# Supplementary Note: Mutations in a Nanobody Against a Response Regulatory Domain-Containing Protein

The target is a response regulatory domain-containing protein from Sphingobacteriaceae; the sequence shown may be one domain of it.

Target sequence: MNAQVKVLIADDNELMQTVMKALFSRLLHNPEIVVCANLKDTFSRLQQQSFDFLLLDINMPGGDSDPQSVQEILAIQPQLKICMFTGNDKNLLSHSYLEAGAIAFIQKDHKIPAALEDVLKSAFK

Starting nanobody, numbered sequentially along the chain: QVQLQESGGGLVQAGGSLRLSCAASGNTDDVEDMGWYRQAPGKEREFVAAIIGVDFTIYADSVKGRFTISRDNAKNTVYLQMNSLKPEDTAVYYCASILYNYWGQGTQVTVSS

This is the structural model for those sequences.
């Protein structure tokens, strides 16, 4: 039996939140999906509930996430699979986030569906 | 800077059809992934449909089977074909760039019973 994957989406863009929820629902079997619109709420939710996968936007109101944010999140949930999500050029940023413990880095562009599928296949073999 | 302009709204009887258009102008290289939202008076804005990349489409459950989103890349235009319209579909319909959070000004759709 496939266990239900628990997904946290941390992104302040309402359009992107809706699109990514639909994409996770298409790629995973009956996932549980929670959305947070800022980093503070993301940390609060992580202290209240366990997750299997976090899609973490870098630029959010009230404070951007950074490589230290990844480390702090993993201190709360060490087995959480963290995928960074950015409108910025991932080639400039990805090394430091991967060193901090993120498993993947997705650039916000038209390739999101294929990129997320690849990440989820790798993360949940 | 990109500007988005909706058109095609209007008054239609229940069971009828409308086709909305969302034309993008300006630096159009930045506006490939588009969505439609709607907002009825006194209600929260509601997702309707989105198209991403080549052909990945997403629909709200309330419109699946009735609405179809499509894109004409040569015209930098996204369409929303709305069939079997219901009074509950009455709203201002907005198109938006998903990646850049640009919004159009909206077009009114009114479905009479």
């Amino acid at each position: 039996m496939n266990a239900q994957v628990k997904v946290l989406i941390a992104d302040d863009n309402e359009l992107m939140q809706t699109v990514m929820k639909a994409l996770f629902s298409r790629l995973l079997h009956n996932p549980e999906i929670v959305v947070c619109a800022n980093l503070k709420d993301t940390f609060s939710r992580l202290q209240q509930q366990s997750f299997d996968f976090l899609l973490l936007d870098i630029n959010m109101p009230g404070g951007d996430s950074d490589p230290q944010s990844v480390q702090e999140i993993l201190a709360i949930q060490p087995q959480l699979k963290i995928c960074m999500f950015t409108g910025n050029d991932k080639n400039l940023l990805s090394h430091s986030y991967l060193e901090a413990g993120a498993i993947a880095f997705i650039q916000k562009d038209h390739k999101i569906p294929a990129a997320l599928e690849d990440v989820l296949k790798s993360a949940f073999k | 800077q990109v500007q988005l302009q909706e058109s095609g709204g209007g008054l239609v009887q229940a069971g009828g059809s409308l086709r909305l258009s969302c034309a993008a102008s300006g630096n159009t290289d930045d506006v490939e992934d588009m969505g439609w939202y709607r907002q009825a008076p006194g209600k929260e804005r509601e997702f309707v449909a989105a198209i991403i990349g080549v052909d990945f489409t997403i629909y709200a459950d309330s419109v699946k089977g009735r609405f179809t989103i499509s894109r004409d890349n040569a015209k930098n235009t996204v369409y929303l074909q709305m069939n079997s319209l219901k009074p509950e579909d009455t709203a201002v319909y907005y198109c938006a760039s998903i990646l850049y959070n640009y919004w159009g000004q909206g077009t009114q759709v009114t479905v009479s019973s």

Every structure and binding effect described below is a computed inference, not a laboratory observation.

## Round 1: F56V

Position 56 lies in CDR2. In the starting design, Phe56 rests against Leu23, Arg26 and Pro113 of the target. The mutation replaces its aromatic ring with the smaller, branched side chain of valine.

The predicted effect is positive, and F56V is carried forward. Val56 keeps only the contact with the target's Pro113. Elsewhere, binder Asp33 now hydrogen-bonds to target His110, and the backbone of binder Gly53 does the same. A smaller residue at 56 may let the neighboring loops settle closer to His110.

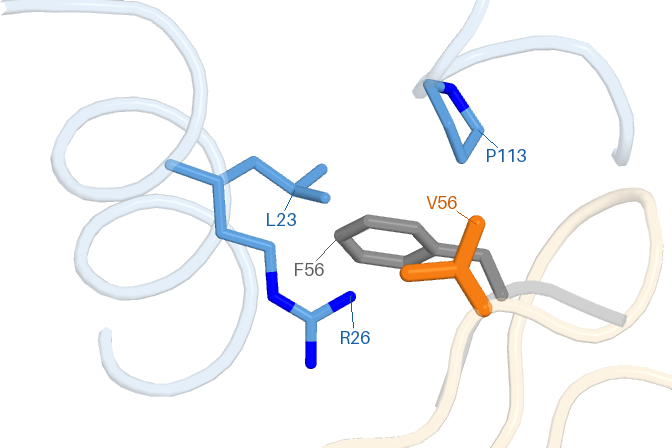
Close-up of F56V, with the old side chain in gray, the new one in orange and target residues Leu23, Arg26 and Pro113 in blue. The close-ups each come from a single predicted structure, whose polar contacts are dashed; the text follows the consensus of the predictions, so the two can differ.

## Round 2: N101Q

Asn101 sits in CDR3 and only grazes the target's Asn13 in the best design so far. Glutamine keeps the amide group but is one carbon longer.

This mutation is predicted to impair binding severely, so it is dropped. Gln101 itself gains contact, reaching Asn13 and Leu15 of the target. Meanwhile, the salt bridge between binder Arg45 and target Glu14 disappears, as does the hydrogen bond from binder Asp33 to target His110. Losing these polar contacts probably costs more than the longer side chain gains.

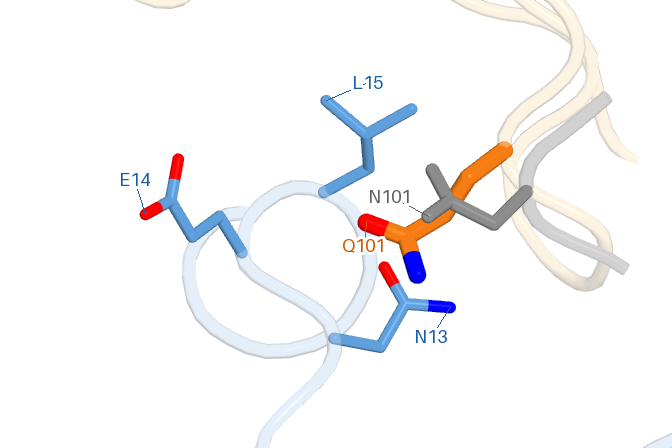
Close-up of N101Q with target residues Asn13, Glu14 and Leu15.

## Round 3: E32H + G53Y + I58Y + L99K

Four positions change together. Glu32, in CDR1, hydrogen-bonds to the target's His110 and lies against it. In CDR2, the backbone of Gly53 hydrogen-bonds to His110, while Ile58 covers Val19 and Ala22. Leu99, in CDR3, touches the target's Asp109.

The predicted effect is strongly negative, and the best design so far stays as it was. The model does not settle on a reliable placement for this variant, so its new contacts cannot be read. Two added tyrosines may be too bulky for the existing fit, but the set does not show which mutation matters.

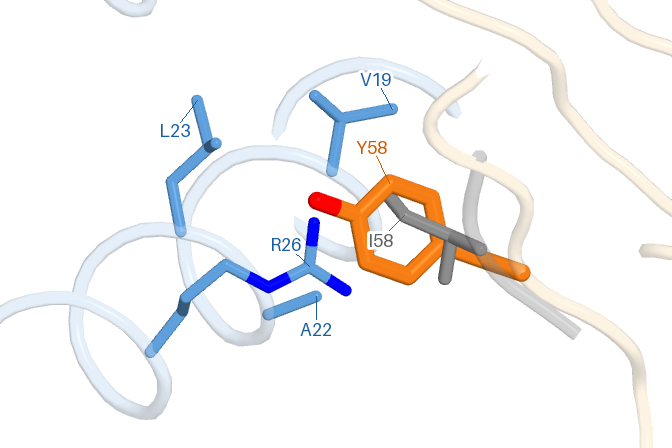
Close-up of I58Y with target residues Val19, Ala22, Leu23 and Arg26.

## Round 4: E32N + I52F + V56F + I58L

Glu32 again starts with its hydrogen bond to target His110. The other three positions are in CDR2: Ile52 sits against Val19, Ile112 and Pro113 of the target, Val56 against Pro113, and Ile58 against Val19 and Ala22.

The model predicts no clear change in binding, and none of the four mutations is kept. Phe52 holds the contacts of its predecessor, Phe56 adds Leu23, and Leu58 extends to Leu23 and Arg26. Against that, Asn32 has no lasting contact, and both the Asp33–His110 hydrogen bond and the Arg45–Glu14 salt bridge are lost. Greater hydrophobic coverage may be offset by the missing polar contacts.

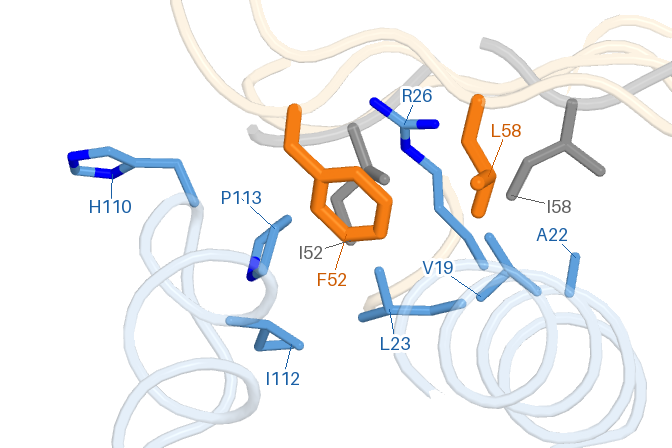
Close-up of I52F and I58L with target residues Val19, Ala22, Leu23, Arg26, His110, Ile112 and Pro113.

## Round 5: D33I

In CDR1, the side chain of Asp33 hydrogen-bonds to the target's His110 and also lies against it. The mutation exchanges this acidic residue for a hydrophobic one.

D33I is predicted to impair binding and is not retained. Ile33 makes only marginal contact with Met16, Asp109 and Ile112 of the target. Binder Glu32 now hydrogen-bonds to the backbone of His110, but the backbone hydrogen bond from Gly53 is gone. A likely cost is the lost Asp33 hydrogen bond, which an isoleucine side chain cannot make.

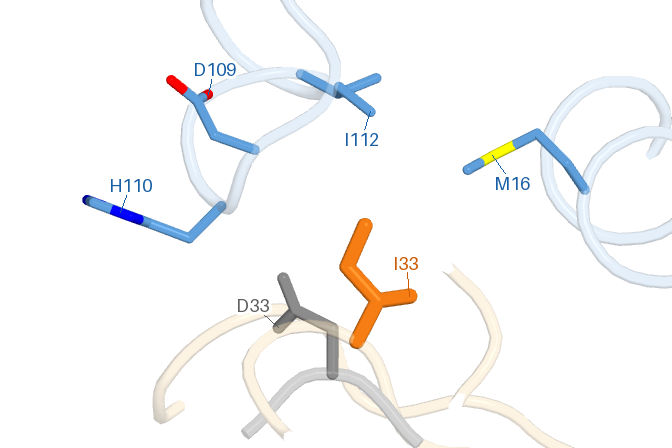
Close-up of D33I with target residues Met16, Asp109, His110 and Ile112.

## Round 6: I52F

This round takes the CDR2 mutation I52F by itself. Ile52 contacts Val19, Ile112 and Pro113 of the target.

Here the predicted effect is negative, and Ile52 remains. Phe52 preserves all three contacts and adds His110. However, binder Glu32 and Asp33 both lose their hydrogen bonds to that same histidine. The larger aromatic ring may crowd the two acidic residues out of their places.

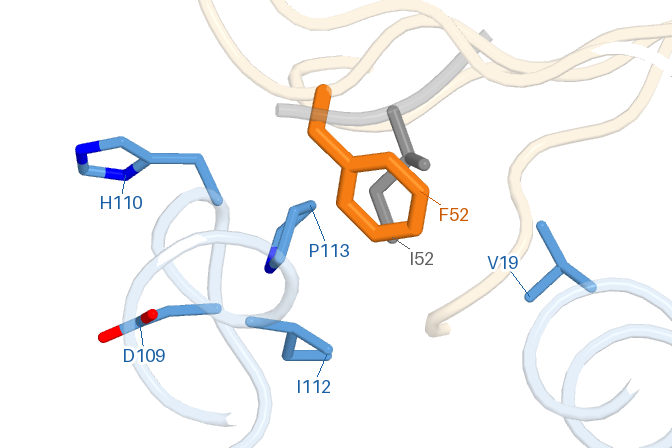
Close-up of I52F with target residues Val19, Asp109, His110, Ile112 and Pro113.

## Round 7: E32L

Glu32 in CDR1 hydrogen-bonds to the target's His110 and rests against it. Leucine is of broadly similar size but has neither the charge nor the hydrogen-bonding groups.

The model predicts improved binding, and E32L joins F56V in the best design so far. Leu32 has no steady contact with the target, so the contacts do not explain the gain. One possibility is that a charged residue here pays a cost in shedding water that its hydrogen bond does not repay.

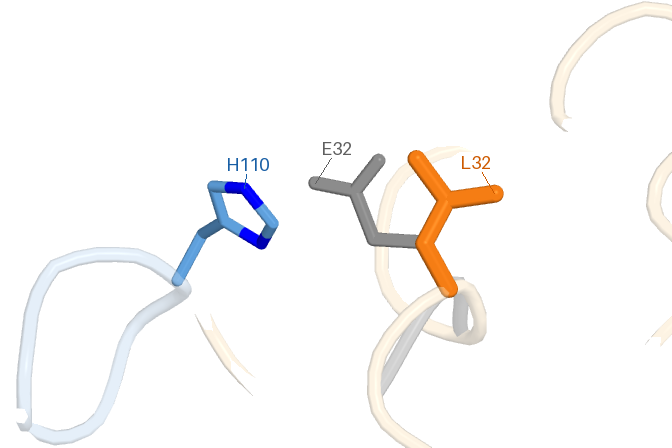
Close-up of E32L with target residue His110.

## Round 8: D33E + G53Y + T57I + I98A

Asp33 hydrogen-bonds to target His110, and Gly53 lightly touches His110 and Pro113. Thr57, in CDR2, forms a hydrogen bond to Arg26 through its backbone. Ile98, in CDR3, has a backbone hydrogen bond to Asn13 and fits against Leu15, Met16 and Val19 of the target.

Together these mutations are predicted to impair binding by a wide margin, and all four are discarded. Tyr53 gains contact with Asp109, His110 and Ile112, but Glu33 is left near Leu15 with little contact, Ile57 loses the bond to Arg26, and Ala98 touches only Leu15. The small alanine probably leaves hydrophobic surface uncovered, though the round cannot separate its effect from the others.

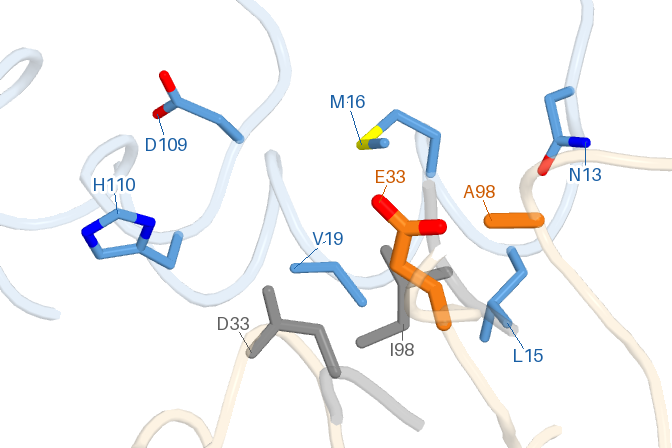
Close-up of I98A and D33E with target residues Asn13, Leu15, Met16, Val19, Asp109 and His110.

## Round 9: I52F

The same CDR2 mutation returns, now with Leu32 in the background. Ile52 still lies against Val19, Ile112 and Pro113 of the target.

Once more the predicted effect is negative, and the best design so far is unchanged. Phe52 again keeps the old contacts and adds target His110. No other contact is recorded as lost, so the contacts do not account for the result; the extra bulk of the ring may simply fit poorly here.

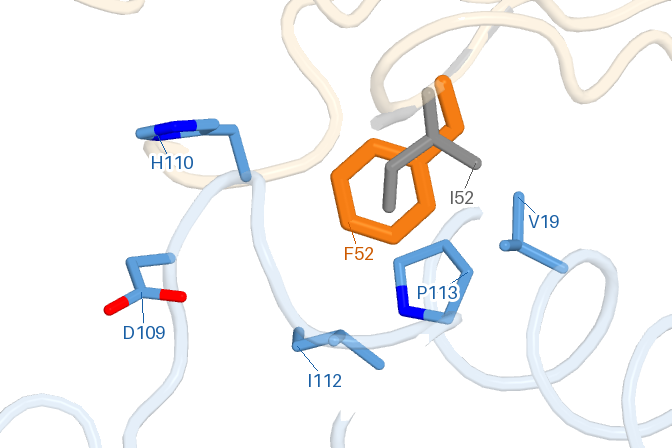
Close-up of I52F, in the design carrying Leu32, with target residues Val19, Asp109, His110, Ile112 and Pro113.

## Round 10: I52M + I98P + L99W + N101R

Ile52 contacts Val19, Ile112 and Pro113 of the target. The other three positions are in CDR3: Ile98 has its backbone hydrogen bond to Asn13 and covers Leu15, Met16 and Val19, Leu99 touches Asp109, and Asn101 touches Asn13.

The combination is predicted to impair binding greatly and goes no further. Met52 retains its predecessor's contacts, Trp99 spreads over Met16, Lys108, Asp109 and Ile112, and Arg101 forms a salt bridge with target Asp12. Pro98 loses only Val19. Such a large drop is not explained by these contacts; proline's rigidity may strain the loop, but no single mutation can be blamed.

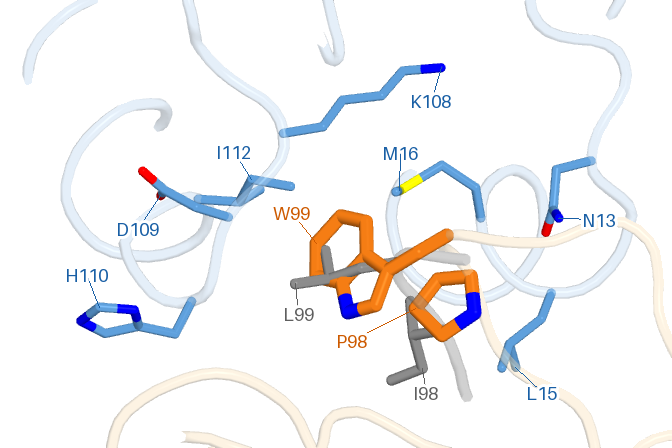
Close-up of L99W and I98P with target residues Asn13, Leu15, Met16, Lys108, Asp109, His110 and Ile112.

## Round 11: D33I + I52F + V56F + I58L

Asp33 hydrogen-bonds to target His110. In CDR2, Ile52 covers Val19, Ile112 and Pro113, Val56 meets Pro113, and Ile58 meets Val19 and Ala22. V56F restores the residue of the starting design.

For this set the predicted effect is positive, and all four mutations are carried forward alongside Leu32. Phe52 reaches Val19, His110, Ile112 and Pro113 of the target; Phe56 covers Leu23, Arg26 and Pro113; Leu58 covers Ala22, Leu23 and Arg26; Ile33 touches Asp109. Binder Tyr37 also gains hydrogen bonds to Thr18 and to the backbone of Leu15. The larger CDR2 side chains may work as a group, since D33I and I52F each look unfavorable alone in earlier backgrounds.

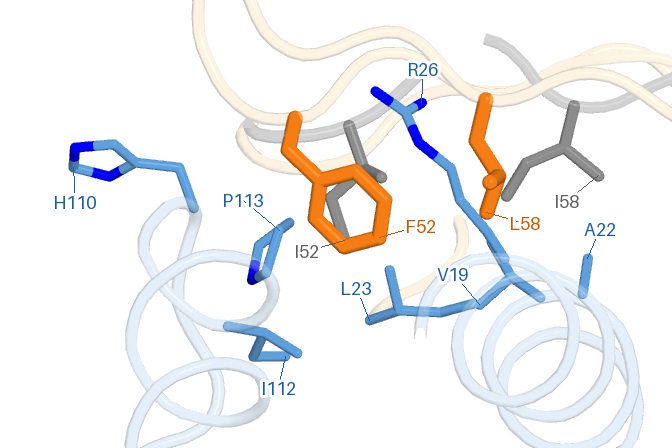
Close-up of I52F and I58L with target residues Val19, Ala22, Leu23, Arg26, His110, Ile112 and Pro113.

## Round 12: V31S + G53L + I98V + N101Q

Val31, in CDR1, has no steady target contact, and Gly53 brushes His110. Ile98 keeps its backbone hydrogen bond to Asn13 and its fit against Leu15, Met16 and Val19. Asn101 touches target Asn13, and its side chain hydrogen-bonds to the backbone of Leu15.

The model predicts a severe loss of binding, and the four mutations are set aside. Leu53 rests on His110, and Gln101 hydrogen-bonds to Asn13 and to the backbone of Glu14. Val98, however, no longer reaches target Val19. That shorter side chain may leave a gap, although four simultaneous mutations prevent a firm assignment.

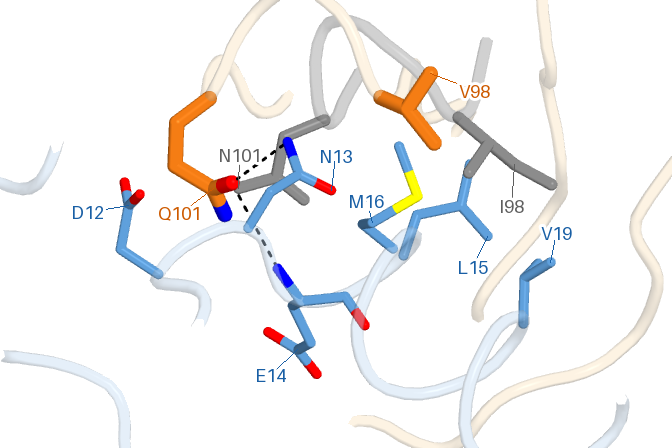
Close-up of I98V and N101Q with target residues Asp12, Asn13, Glu14, Leu15, Met16 and Val19.

## Round 13: N101Q

Asn101 rests on target Asn13, with a side-chain hydrogen bond to the backbone of Leu15. Here its replacement by glutamine stands alone.

Binding is predicted to stay about the same, and Asn101 is kept. Gln101 contacts Asn13 and Leu15 of the target, and its hydrogen bond moves to the backbone of Glu14. The two amide side chains probably do similar work in this background, unlike in the earlier one, where N101Q looks very unfavorable.

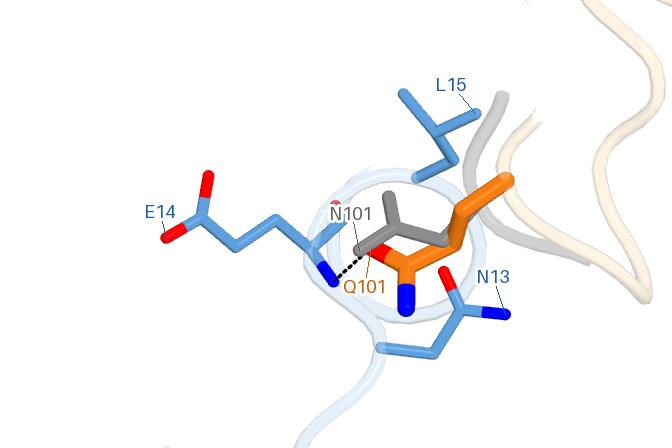
Close-up of N101Q, in the design carrying Phe52 and Leu58, with target residues Asn13, Glu14 and Leu15.

## Round 14: L32G + G53I + F56R + L58T

Leu32 and Gly53 both lie at the edge of target His110. Phe56 covers Leu23, Arg26 and Pro113, and Leu58 covers Ala22, Leu23 and Arg26.

Binding is predicted to suffer badly, and the best design so far keeps its four residues. Ile53 now rests on His110, and Arg56 forms a salt bridge with target Glu117 but keeps only Pro113 from the old surface. Thr58 retains only Leu23. Backbone hydrogen bonds from binder Thr57 to Arg26 and from Leu99 to Asn13 also vanish. Polar side chains at 56 and 58 probably suit this greasy surface poorly, though the round does not isolate them.

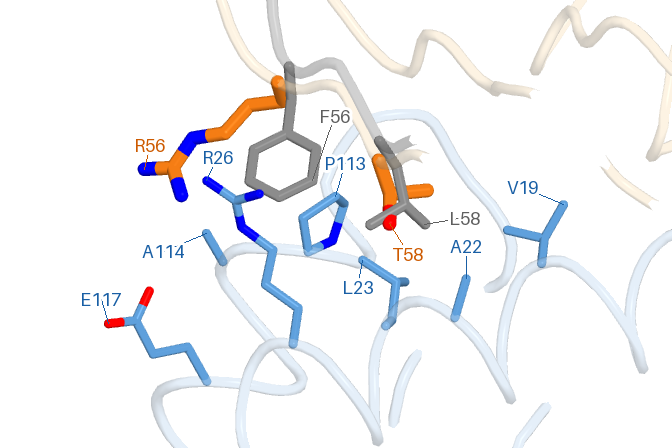
Close-up of F56R and L58T with target residues Val19, Ala22, Leu23, Arg26, Pro113, Ala114 and Glu117.

## Round 15: I98V

Ile98 has a backbone hydrogen bond to the target's Asn13 and sits against Leu15, Met16 and Val19. Valine is one carbon smaller.

Alone, this mutation is predicted to impair binding strongly, and Ile98 stays. Val98 still touches Asn13, Leu15 and Met16, but loses both the backbone hydrogen bond and target Val19. Binder Tyr37 also gives up its hydrogen bond to the backbone of Leu15. In this background, the shorter side chain probably fills the site less well.

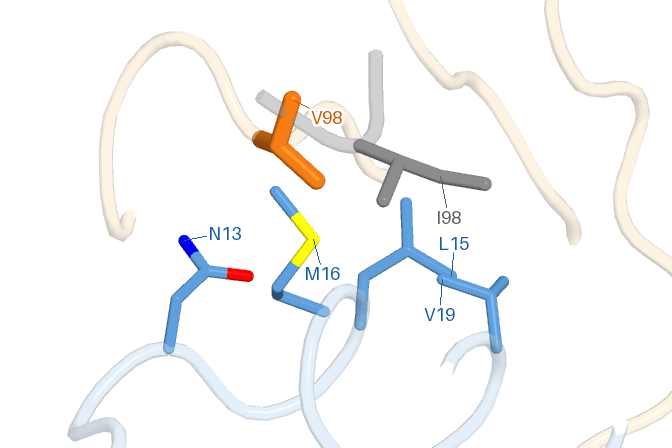
Close-up of I98V with target residues Asn13, Leu15, Met16 and Val19.

## Round 16: F52I + F56L + L58V + Y100K

Phe52 covers Val19, His110, Ile112 and Pro113 of the target, Phe56 covers Leu23, Arg26 and Pro113, and Leu58 covers Ala22, Leu23 and Arg26. Tyr100, in CDR3, skims Asn13.

The predicted effect is strongly negative, and nothing is carried forward. Ile52 keeps His110 and Pro113, Leu56 keeps Pro113, Val58 keeps Ala22 and Leu23, and Lys100 has no steady contact. The smaller CDR2 side chains cover less of the target, which likely contributes, but Y100K cannot be separated from them.

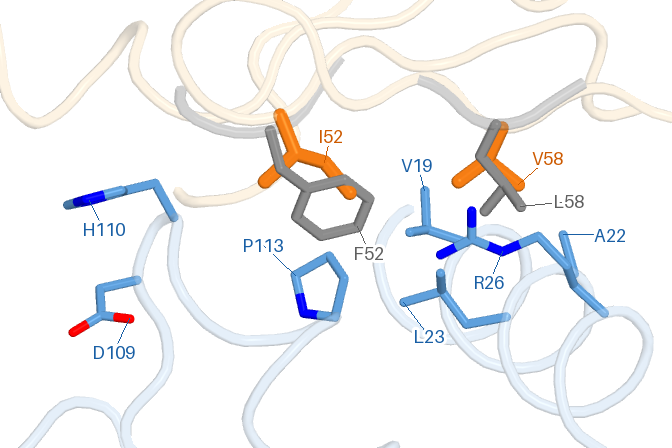
Close-up of F52I and L58V with target residues Val19, Ala22, Leu23, Arg26, Asp109, His110 and Pro113.

## Round 17: V54T + D55G + I98V + N101V

Val54 and Asp55, both in CDR2, make no steady contact with the target. Ile98 has its backbone hydrogen bond to Asn13 and its fit against Leu15, Met16 and Val19. Asn101 touches Asn13 and hydrogen-bonds to the backbone of Leu15.

This set is predicted to improve binding, and all four mutations enter the best design so far. Thr54 now touches target His110, and Val101 rests on Leu15. Val98 holds every contact that Ile98 had, unlike when I98V stands alone, and binder Leu58 regains Val19. Valine at 101 may suit hydrophobic Leu15 better than an amide does, but the gain belongs to the set.

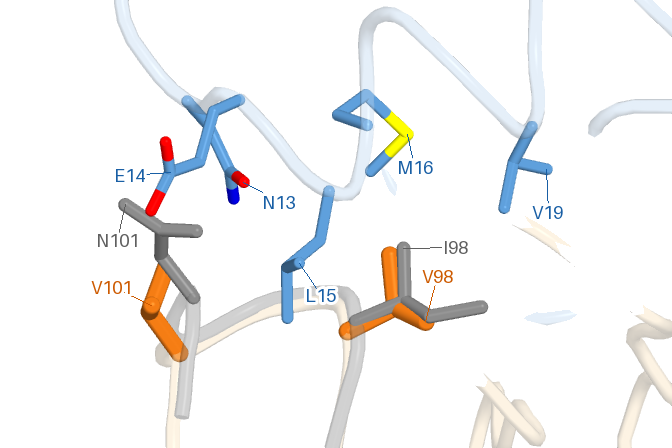
Close-up of I98V and N101V with target residues Asn13, Glu14, Leu15, Met16 and Val19.

## Round 18: G53L

Gly53, in CDR2, has slight contact with the target's His110. Leucine adds a hydrophobic side chain at this edge.

No clear change in binding is predicted, and Gly53 remains. Leu53 does rest on His110, and binder Leu32 comes into contact with target Asp109. These additions probably lie at the rim, where extra hydrophobic contact brings little.

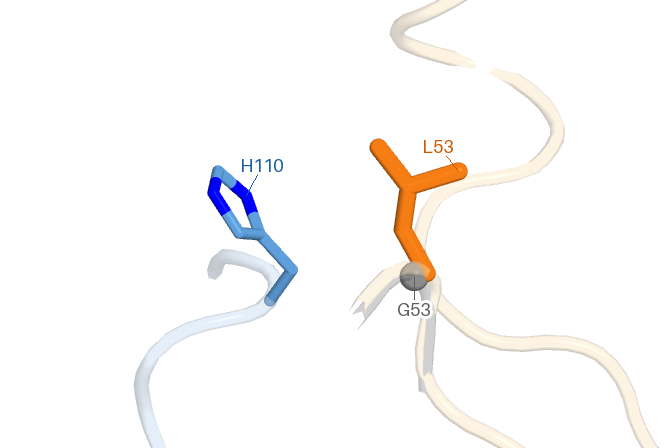
Close-up of G53L with target residue His110.

## Round 19: V98A

Val98 has a backbone hydrogen bond to Asn13 and fits against Leu15, Met16 and Val19 of the target. Alanine cuts the side chain to a single methyl group.

V98A is predicted to impair binding drastically, and Val98 is retained. Ala98 touches only Met16, and its backbone hydrogen bond is lost. Tyr37 also loses its hydrogen bond to the backbone of target Leu15. The small side chain probably cannot fill the space that valine occupies.

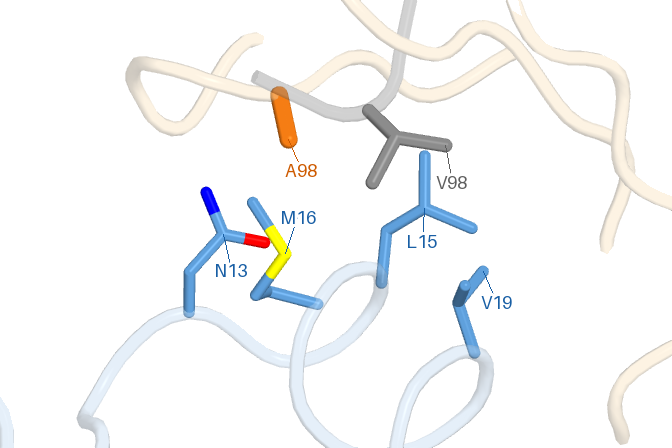
Close-up of V98A with target residues Asn13, Leu15, Met16 and Val19.

## The resulting design

The best design overall is the one from Round 17. Relative to the start, it carries E32L + D33I + I52F + V54T + D55G + I58L + I98V + N101V, with Phe56 restored. Its predicted improvement over the start is large, and the model places its interface with confidence.

Best design sequence: QVQLQESGGGLVQAGGSLRLSCAASGNTDDVLIMGWYRQAPGKEREFVAAIFGTGFTLYADSVKGRFTISRDNAKNTVYLQMNSLKPEDTAVYYCASVLYVYWGQGTQVTVSS

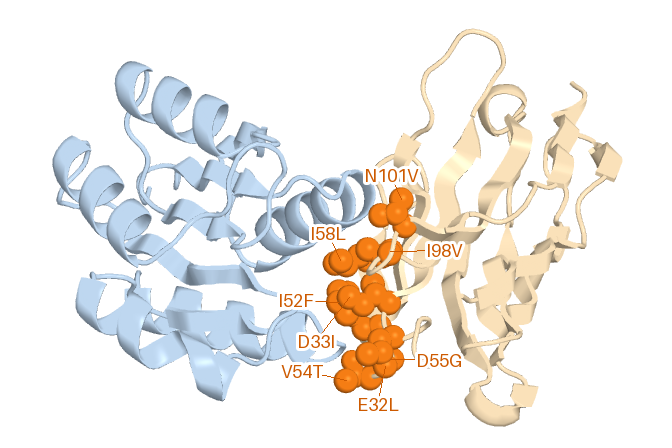
The whole complex of the best design, with the target in pale blue, the binder in pale orange and the side chains that differ from the start as orange spheres.

## What this target wants from a binder

The predictions favor a mostly hydrophobic binding face. CDR2 residues Phe52, Phe56 and Leu58 cover the target's Val19, Ala22, Leu23, Ile112 and Pro113, while CDR3 residue Val98 fits against Leu15, Met16 and Val19. Framework residues Tyr37, Phe47 and Trp103 add contacts around Leu15, Thr18 and Ala22. Backbone hydrogen bonds from Thr57 to Arg26, and from Val98 and Leu99 to Asn13, complete the interface.

Position 98 calls for a branched hydrophobic side chain. Alanine is strongly unfavorable there, and the choice between isoleucine and valine depends on the surroundings: valine looks poor alone but is part of the favorable set with T54, G55 and V101. In CDR2, large hydrophobic residues are best judged together. Phe52 is unfavorable alone yet belongs to a favorable group, and position 56 favors valine in one background and accepts phenylalanine in another. Sets that place smaller or polar residues across 52, 56 and 58 fare badly, though their individual shares are unknown.

In CDR1, leucine is favored over glutamate at 32, despite making little contact. Isoleucine at 33 is unfavorable beside Glu32 but acceptable within the later group. At 101, valine appears only in a favorable set, while glutamine ranges from harmful to neutral. Glycine at 53 can stay, since leucine adds nothing clear. The predictions advise against shrinking residue 98, putting charge at 56, or judging a mutation by its contact count alone.